# Editing an antibody Fv against an Icd-like protein

A tyrosine on a β-strand stands out at this site, with further strands beside it and acidic helical residues to either side. It belongs to the target, a host cell division inhibitor Icd-like protein from Gammaproteobacteria, possibly represented here by a single domain.

Target sequence: MREQPPTRHRPTLYLVYATPLADGRTVKDTVAARDEDEAYQKARELYPRDRFAVTVYLQSADDD

Starting Fv: VH: QVQLKESGPGLVAPSQSLSITCTVSGFSLSRSDVSWIRQPPGKGLEWLGVIFRGGEPFYNSAFLSRLSISKDNSKSQVFLKMNSLQTDDTAIYYCVRIKGIRLDVWGAGTTVTVSS VL: DVLMTQTPLSLPVSLGDQASISCRSSQSLLFSNGINFLEWYLQKPGQSPQLLIYKASNRYSGVPDRFSGSGSGTDFTLKINRVEAEDLGLYYCFQVFTALRTFGGGTKLEIK

Computed backbone of the complex, before any changes:
């Protein structure tokens, strides 16, 4: 059939907004990931659940 | 369609506790954070706190001693509990979806009046 | 806490006027990647607030292009090019730089 998925070889940049559970001075970071699920997993590896809450944010999500 | 709906007690006596349930639809609580915001009559917006998608709460320090935010992902519900209410806690209470870091979809709000 | 100061508190206009609202923060909202963690919200009479602008200058989906945001760091401006009746209400700036989010005090856009 004629359907052709978009060809994207480079990962997309996600902002990581990491909030220490002990205080409110957030850390902002960037991860490269293919989708939001991978970005969240990478963020959790960098900012462990017992010390941080994390939010991931595709910088261009609302450009669509 | 993304929606949030607050359900609260309406009238509460001073010194009692407030419980509000936010029921969400059109999105998953396991993938979005939710904030609570209130607005006293004739006054500005006041940010109360957030529950992150992972289940961690974070509170405005002014309310830390008496505010609790929790959720049940499987029921699509977020809960706010506030103890030791006083008359200046009278406000419209909103639950709000966070997309990334933006407050993009707001509930209609529920009015809570604290009066004897 | 990040203090957010809006001016003016009240902004009377005639329909069709340009309106300009200022927001100043007690600390920079600019991150090293160039993002300003500043948003604008409108609360129309009897309604819940709605997002207008994020990242200081990006219009949210469905927001008319007569709304524009500008500024960086600590000084931000919302402009409405030609005010319409549906634009009347309370405008709030909102910082998302720290976990303890804070709103500005609000600006009431109203008819002269």
């Amino acid at each position: 059939m004629r359907e052709q998925p978009p060809t994207r070889h480079r990962p997309t940049l996600y902002l990581v907004y990491a909030t220490p559970l002990a205080d409110g001075r957030t850390v902002k970071d960037t991860v490269a990931a293919r989708d939001e699920d991978e970005a969240y997993q990478k963020a959790r590896e960098l900012y462990p659940r017992d010390r941080f809450a994390v939010t991931v944010y595709l910088q261009s999500a609302d450009d669509d | 369609q993304v929606q949030l709906k607050e359900s609260g007690p309406g009238l509460v006596a001073p010194s009692q506790s407030l419980s509000i349930t936010c029921t969400v639809s059109g999105f998953s609580l396991s993938r979005s954070d939710v904030s609570w915001i209130r607005q006293p009559p004739g006054k500005g917006l006041e940010w109360l706190g957030v529950i992150f998608r992972g289940g961690e709460p974070f509170y405005n320090s002014a309310f830390l001693s008496r505010l609790s935010i929790s959720k049940d992902n499987s029921k699509s519900q977020v809960f706010l509990k506030m103890n030791s209410l006083q008359t200046d806690d009278t406000a419209i209470y909103y639950c709000v979806r966070i997309k990334g870091i933006r407050l993009d979809v707001w509930g209609a709000g529920t009015t809570v009046t604290v009066s004897s | 806490d990040v203090l957010m100061t809006q001016t003016p508190l009240s902004l009377p206009v005639s329909l069709g006027d340009q309106a300009s609202i200022s927001c100043r923060s007690s600390q920079s909202l600019l991150f090293s990647n160039g993002i300003n963690f500043l948003e604008w919200y409108l609360q129309k009479p009897g309604q819940s607030p709605q997002l207008l602008i994020y990242k200081a200058s990006n219009r949210y989906s469905g927001v008319p292009d007569r709304f524009s945001g500008s500024g960086s760091g600590t000084d931000f401006t919302l402009k409405i090019n030609r005010v319409e009746a549906e634009d009347l209400g309370l405008y709030y700036c909102f910082q998302v730089f720290t976990a303890l989010r804070t709103f500005g005090g609000g600006t009431k856009l109203e008819i002269k």

All structures and binding outcomes below came from computation, not from experiment. Numbering runs sequentially along each chain, and residues without a heavy-chain or light-chain label belong to the target.

In the starting model, that tyrosine, Tyr17, lay against heavy-chain Ile101 and light-chain Phe37. Light-chain CDR3 made backbone hydrogen bonds to Tyr17, Gly24, Thr26 and Lys28, while charged heavy-chain residues paired with Glu36, Asp37, Arg44 and Asp62.

## Candidate 1

Heavy-chain Phe58→Leu with light-chain Phe97→Tyr raised computed binding. In heavy-chain CDR2, the leucine kept the contact with Thr19 but gave up Asp23 and Gly24. In light-chain CDR3, the tyrosine still lay against Lys28, though its backbone hydrogen bonds were lost. Heavy-chain Asp33 gained a hydrogen bond to Tyr57, and heavy-chain Phe52 reached Thr55, so the benefit may have come from better seating on the strands. This became the current lead.

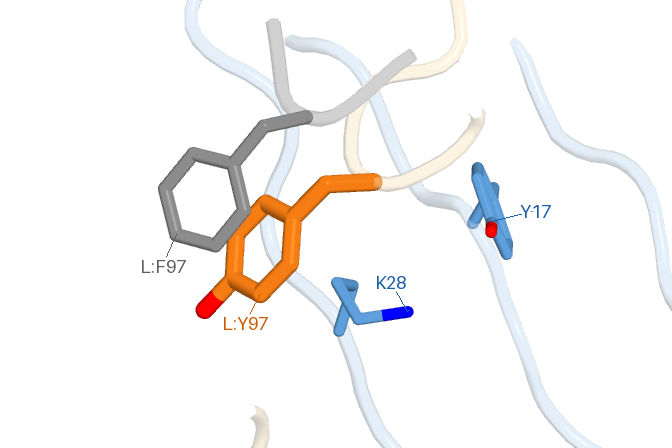
Light-chain Phe97→Tyr near Tyr17 and Lys28, with the old side chain gray, the new one orange and target residues blue. Only one of the repeated predictions is pictured each time, with dashes for its possible hydrogen bonds; the text follows the consensus of the predictions, so the two can differ.

## Candidate 2

Computed binding fell sharply with heavy-chain Arg53→Asn and light-chain Ala99→Val. The arginine had paired with Asp37 and rested on Tyr40, while the alanine had touched Tyr17 and bonded through its backbone to Thr26. The variant could not be placed reliably, so its contacts are unknown. Lost charge and added bulk are both plausible causes.

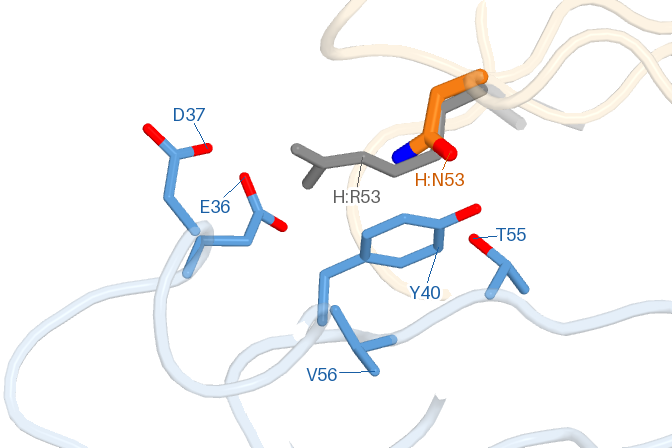
Heavy-chain Arg53→Asn, overlaid on the earlier pose, with Glu36, Asp37 and Tyr40.

## Candidate 3

Light-chain Tyr97→Asp and Ala99→Phe sent computed binding steeply down. The aspartate formed a salt bridge with Lys28 in place of the ring's packing, and the phenylalanine reached Thr55 as well as Tyr17. Meanwhile, heavy-chain Asp33 and Ile98 lost their contacts with Tyr57. New bulk may have disturbed the fit, and an exposed salt bridge may poorly replace a ring.

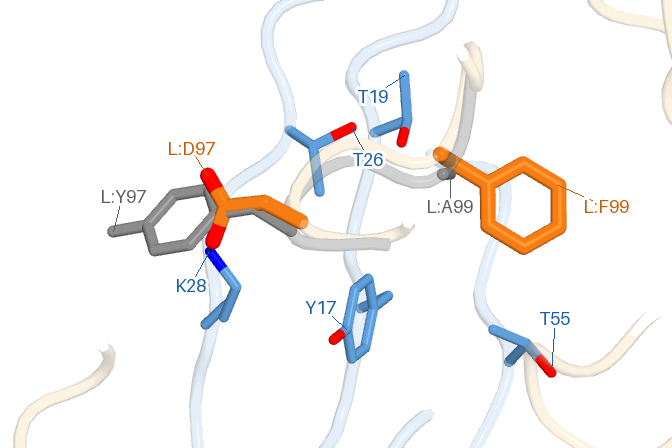
Light-chain Ala99→Phe and Tyr97→Asp with Tyr17, Lys28 and Thr55.

## Candidate 4

With heavy-chain Asp33→Ser and light-chain Tyr60→Arg, computed binding went down. The CDR1 aspartate had hydrogen-bonded to Thr55 and Tyr57, whereas the shorter, neutral serine held no lasting contact. Neither residue at light-chain position 60 engaged the target, making the missing carboxylate the likelier cause.

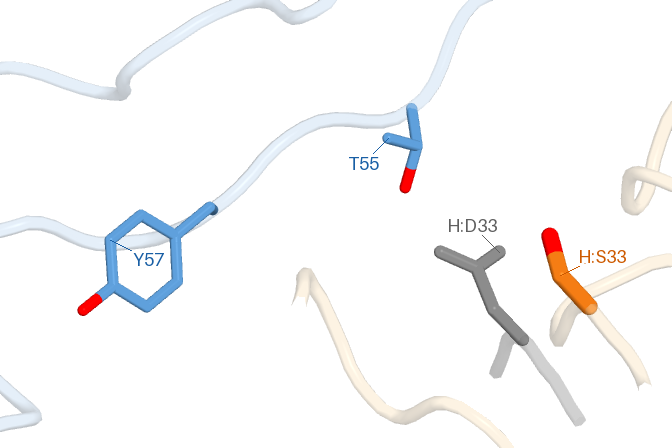
Heavy-chain Asp33→Ser beside Thr55 and Tyr57.

## Candidate 5

Pairing heavy-chain Ile101→Val with light-chain Tyr97→Lys caused a large drop in computed binding. The CDR3 isoleucine had spanned Tyr17 and Tyr57, but here valine reached only Tyr57. The new lysine lay against Lys28, bringing like charges together, and light-chain Phe37 lost its contact with that residue. Repulsion and thinner packing could both have contributed.

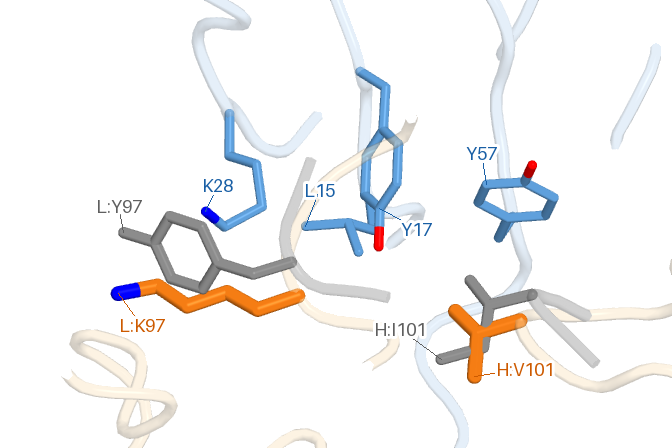
Heavy-chain Ile101→Val and light-chain Tyr97→Lys with Tyr17, Lys28 and Tyr57.

## Candidate 6

Heavy-chain Gly54→Arg and Leu58→Gly, both in CDR2, lowered computed binding. The arginine traded a backbone hydrogen bond to Arg49 for salt bridges with Glu36 and Asp37 and packing against Tyr40. However, heavy-chain Arg31 lost Asp37, so the new charge may partly have displaced an existing one. Removing the leucine side chain also left Thr19 without that partner.

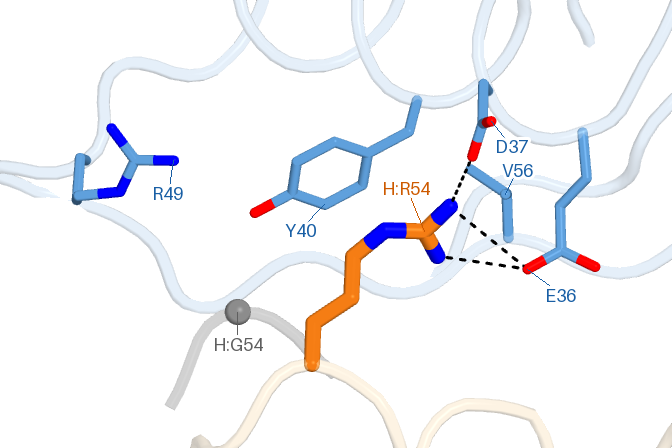
Heavy-chain Gly54→Arg with Glu36, Asp37, Tyr40 and Arg49.

## Candidate 7

Light-chain Tyr54→Ile and Tyr97→Val reduced computed binding greatly. The first tyrosine, a framework residue, had lain against Asp62 and hydrogen-bonded to its backbone; isoleucine only grazed Asp62 and Asp63. The valine left Lys28 and brushed Arg25 and Thr26. The whole pose moved, suggesting that one or both rings had helped position the Fv.

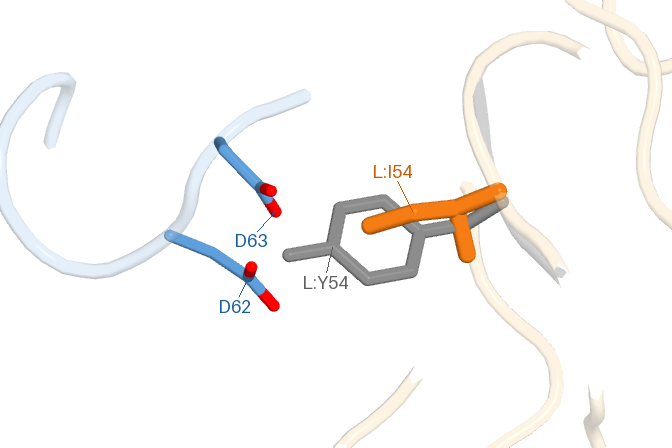
Light-chain Tyr54→Ile near Asp62 and Asp63, with the earlier binder overlaid on the new pose.

## Candidate 8

After light-chain Tyr60→Phe and Ala99→Phe, computed binding was far lower. Light-chain position 60 again made no lasting contact. The ring at light-chain position 99 touched Tyr17, Ala18, Thr19 and Thr55, but the heavy-chain links from Asp33 to Tyr57 and Arg53 to Asp37 disappeared, as in candidate 3. The ring probably made room for itself at the expense of other contacts.

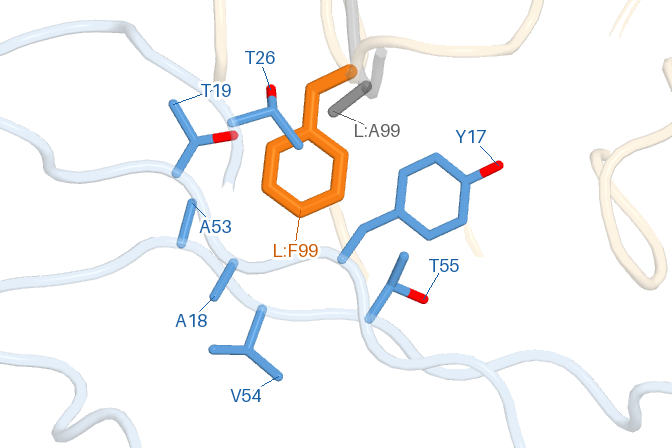
Light-chain Ala99→Phe among Tyr17, Ala18, Thr19 and Thr55.

## Candidate 9

Heavy-chain Arg53→Lys and Glu56→Asp brought computed binding up. The lysine exchanged Asp37 and Tyr40 for a salt bridge with Glu36 and a hydrogen bond to the Val56 backbone. The aspartate kept its salt bridges with Arg44 and Arg49 and added a hydrogen bond to the Val54 backbone. Shorter side chains of unchanged charge apparently suited this strand edge, though their contributions could not be separated. Both edits entered the current lead.

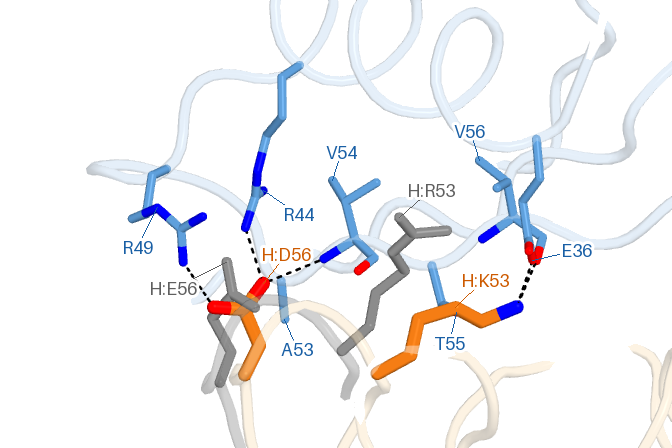
Heavy-chain Glu56→Asp and Arg53→Lys with Glu36, Arg44, Arg49, Val54 and Val56.

## Candidate 10

Computed binding rose with heavy-chain Arg102→Lys and light-chain Thr98→Ser. The CDR3 arginine had no persistent contact in the current lead, whereas lysine formed a salt bridge with Asp62. Serine touched Thr26 more lightly than threonine had, but neighboring light-chain Tyr97 gained a backbone hydrogen bond to Lys28, and light-chain Leu100 settled against Gly24. Either the charge pair or a better-seated loop could explain the gain. Both edits were carried forward.

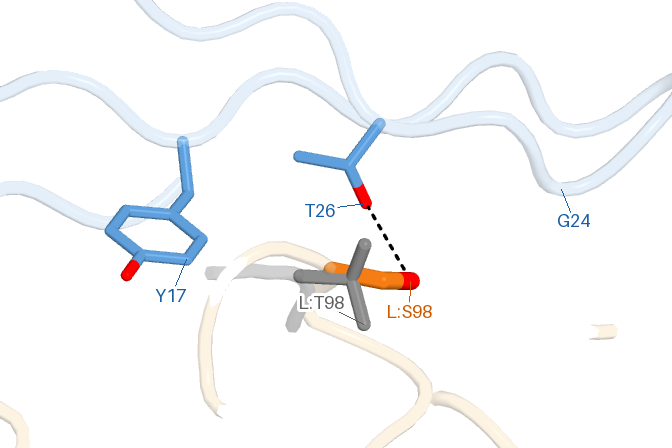
Light-chain Thr98→Ser near Tyr17, Gly24 and Thr26.

## Candidate 11

Light-chain Gln27→Met and Ala99→Pro drove computed binding far down. The CDR1 position stayed clear of the target with either residue. Proline touched Tyr17 and Thr26, but the alanine's backbone hydrogen bond to Thr26 was gone, and heavy-chain Ile101 lost Tyr17. Proline lacks an amide hydrogen and restricts the backbone, either of which may have upset this loop.

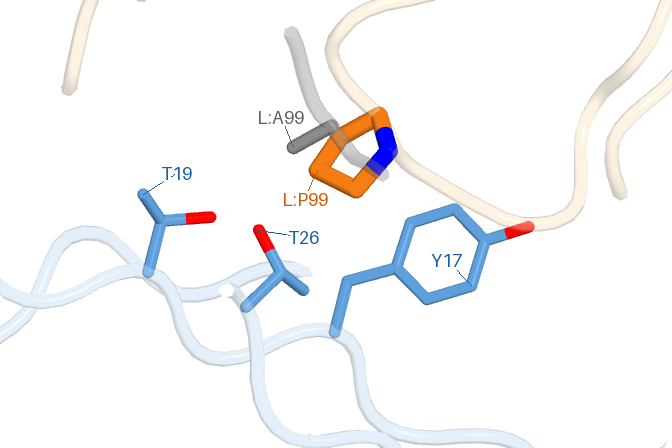
Light-chain Ala99→Pro with Tyr17, Thr19 and Thr26.

## Candidate 12

Heavy-chain Ile101→Val, this time with light-chain Tyr97→Arg, took computed binding down. Valine retained both Tyr17 and Tyr57. Arginine lay against Lys28 but lacked the tyrosine's backbone hydrogen bond, and it put a positive charge beside another. The light-chain edit therefore looked the more costly.

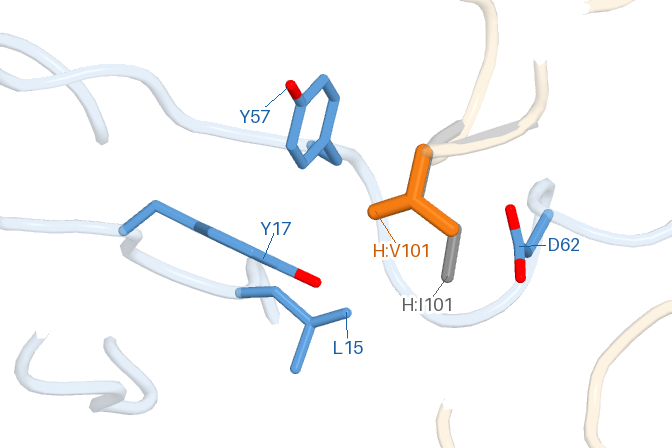
Heavy-chain Ile101→Val with Leu15, Tyr17 and Tyr57.

## Candidate 13

The combination of heavy-chain Leu58→Ile and light-chain Ala99→Val weakened computed binding. Leucine had packed against Thr19 and Ala53, which isoleucine only skimmed. Valine kept the bond to Thr26 and added contacts with Tyr17 and Thr19, but light-chain Tyr97 lost its bond to Lys28 and light-chain Leu100 left Gly24. Branching close to the backbone may have fitted poorly at either position.

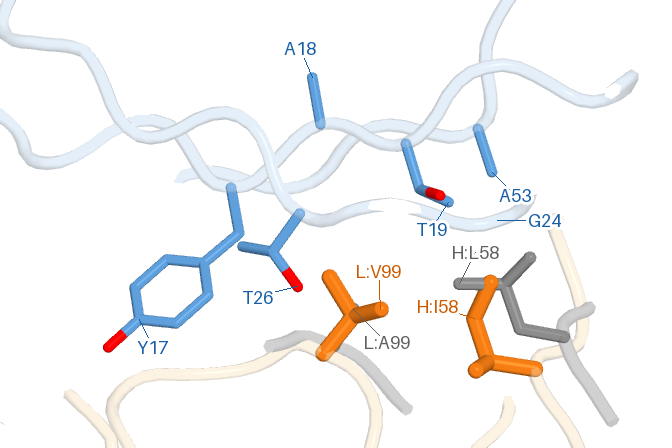
Light-chain Ala99→Val and heavy-chain Leu58→Ile with Tyr17, Thr19, Thr26 and Ala53.

## Candidate 14

Heavy-chain Ile101→Val with light-chain Arg101→Ser left computed binding essentially level. Valine again touched both target tyrosines, while serine gave up the arginine's hydrogen bond to Tyr57. Unless the edits offset each other, both were tolerable, which further implicated the light-chain arginine in candidate 12. The current lead was retained.

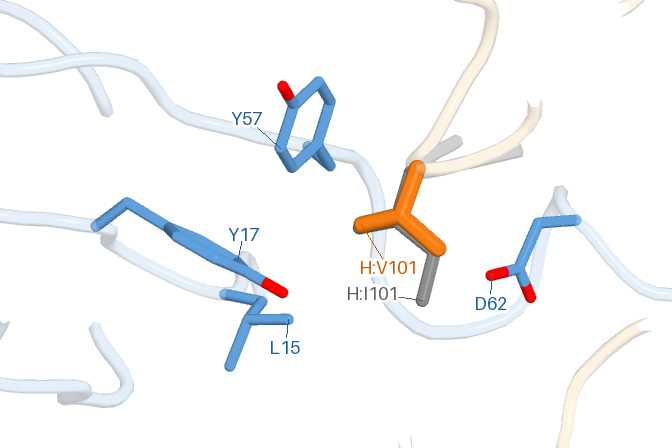
Heavy-chain Ile101→Val near Tyr17 and Tyr57.

## Candidate 15

Computed binding declined with heavy-chain Ile98→Leu and light-chain Leu100→Val. These CDR3 residues had packed against Tyr57 and Gly24, respectively, and their replacements made only glancing contact. Heavy-chain Asp33 also lost its packing against Thr55 and Tyr57. Shape and reach seemed to matter beyond hydrophobicity alone.

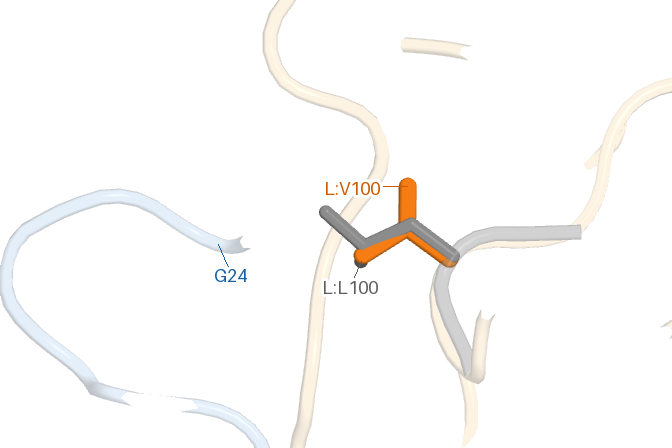
Light-chain Leu100→Val beside Gly24.

## Candidate 16

Heavy-chain Leu58→Met and light-chain Ala99→Leu cut computed binding severely. Methionine kept Thr19 but lost Ala53. The new leucine touched Tyr17 and preserved the bond to Thr26, yet heavy-chain Phe52 came away from Ala53 and Val54. Extra bulk may again have kept the Fv from lying closely against the strands.

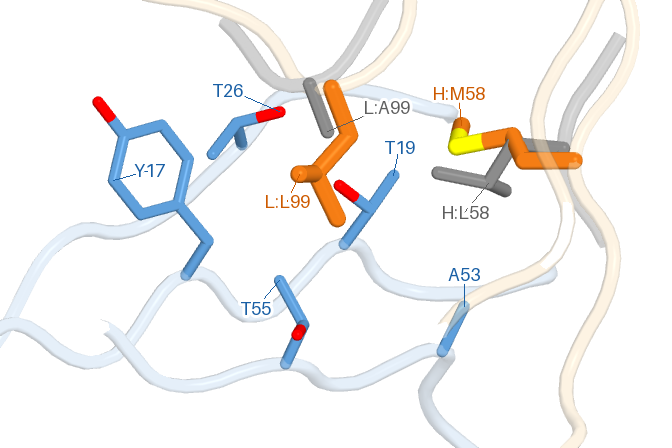
Light-chain Ala99→Leu and heavy-chain Leu58→Met with Tyr17, Thr19, Thr26 and Ala53.

## The resulting design

Candidate 10 was the best overall, with computed binding far above the start and a confidently predicted interface. It carried heavy-chain Arg53→Lys, Glu56→Asp, Phe58→Leu and Arg102→Lys, together with light-chain Phe97→Tyr and Thr98→Ser.

Final Fv: VH: QVQLKESGPGLVAPSQSLSITCTVSGFSLSRSDVSWIRQPPGKGLEWLGVIFKGGDPLYNSAFLSRLSISKDNSKSQVFLKMNSLQTDDTAIYYCVRIKGIKLDVWGAGTTVTVSS VL: DVLMTQTPLSLPVSLGDQASISCRSSQSLLFSNGINFLEWYLQKPGQSPQLLIYKASNRYSGVPDRFSGSGSGTDFTLKINRVEAEDLGLYYCFQVYSALRTFGGGTKLEIK

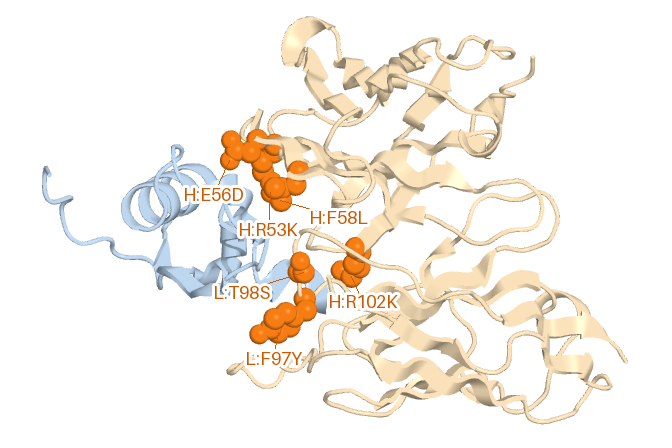
The final complex, with the target pale blue, the binder pale orange and side chains that differ from the start as orange spheres.

## What this target wants

Because edits always came in pairs, preferences at single positions remain inferences. On the strands, the predictions favored closely fitted hydrophobic side chains: heavy-chain Ile98 against Tyr57, isoleucine or valine at heavy-chain position 101 across Tyr17 and Tyr57, and heavy-chain Leu58 against Thr19 and Ala53. Heavy-chain Asp33 supplied the polar complement to Thr55 and Tyr57. Heavy-chain Phe52 and light-chain Phe37 added aromatic packing, though neither was varied.

Around that core, the models favored complementary charges of suitable length: heavy-chain Lys53 for Glu36, heavy-chain Asp56 for Arg44 and Arg49, and heavy-chain Lys102 for Asp62, with light-chain Tyr54 alongside.

In light-chain CDR3, they favored tyrosine at position 97 against Lys28, serine at 98, alanine at 99 and leucine at 100. The clearest things to avoid were a charged or small residue at light-chain position 97, and proline or anything bulkier than alanine at light-chain position 99. Every candidate with such an edit lost computed binding, even when the new side chain touched more of the target.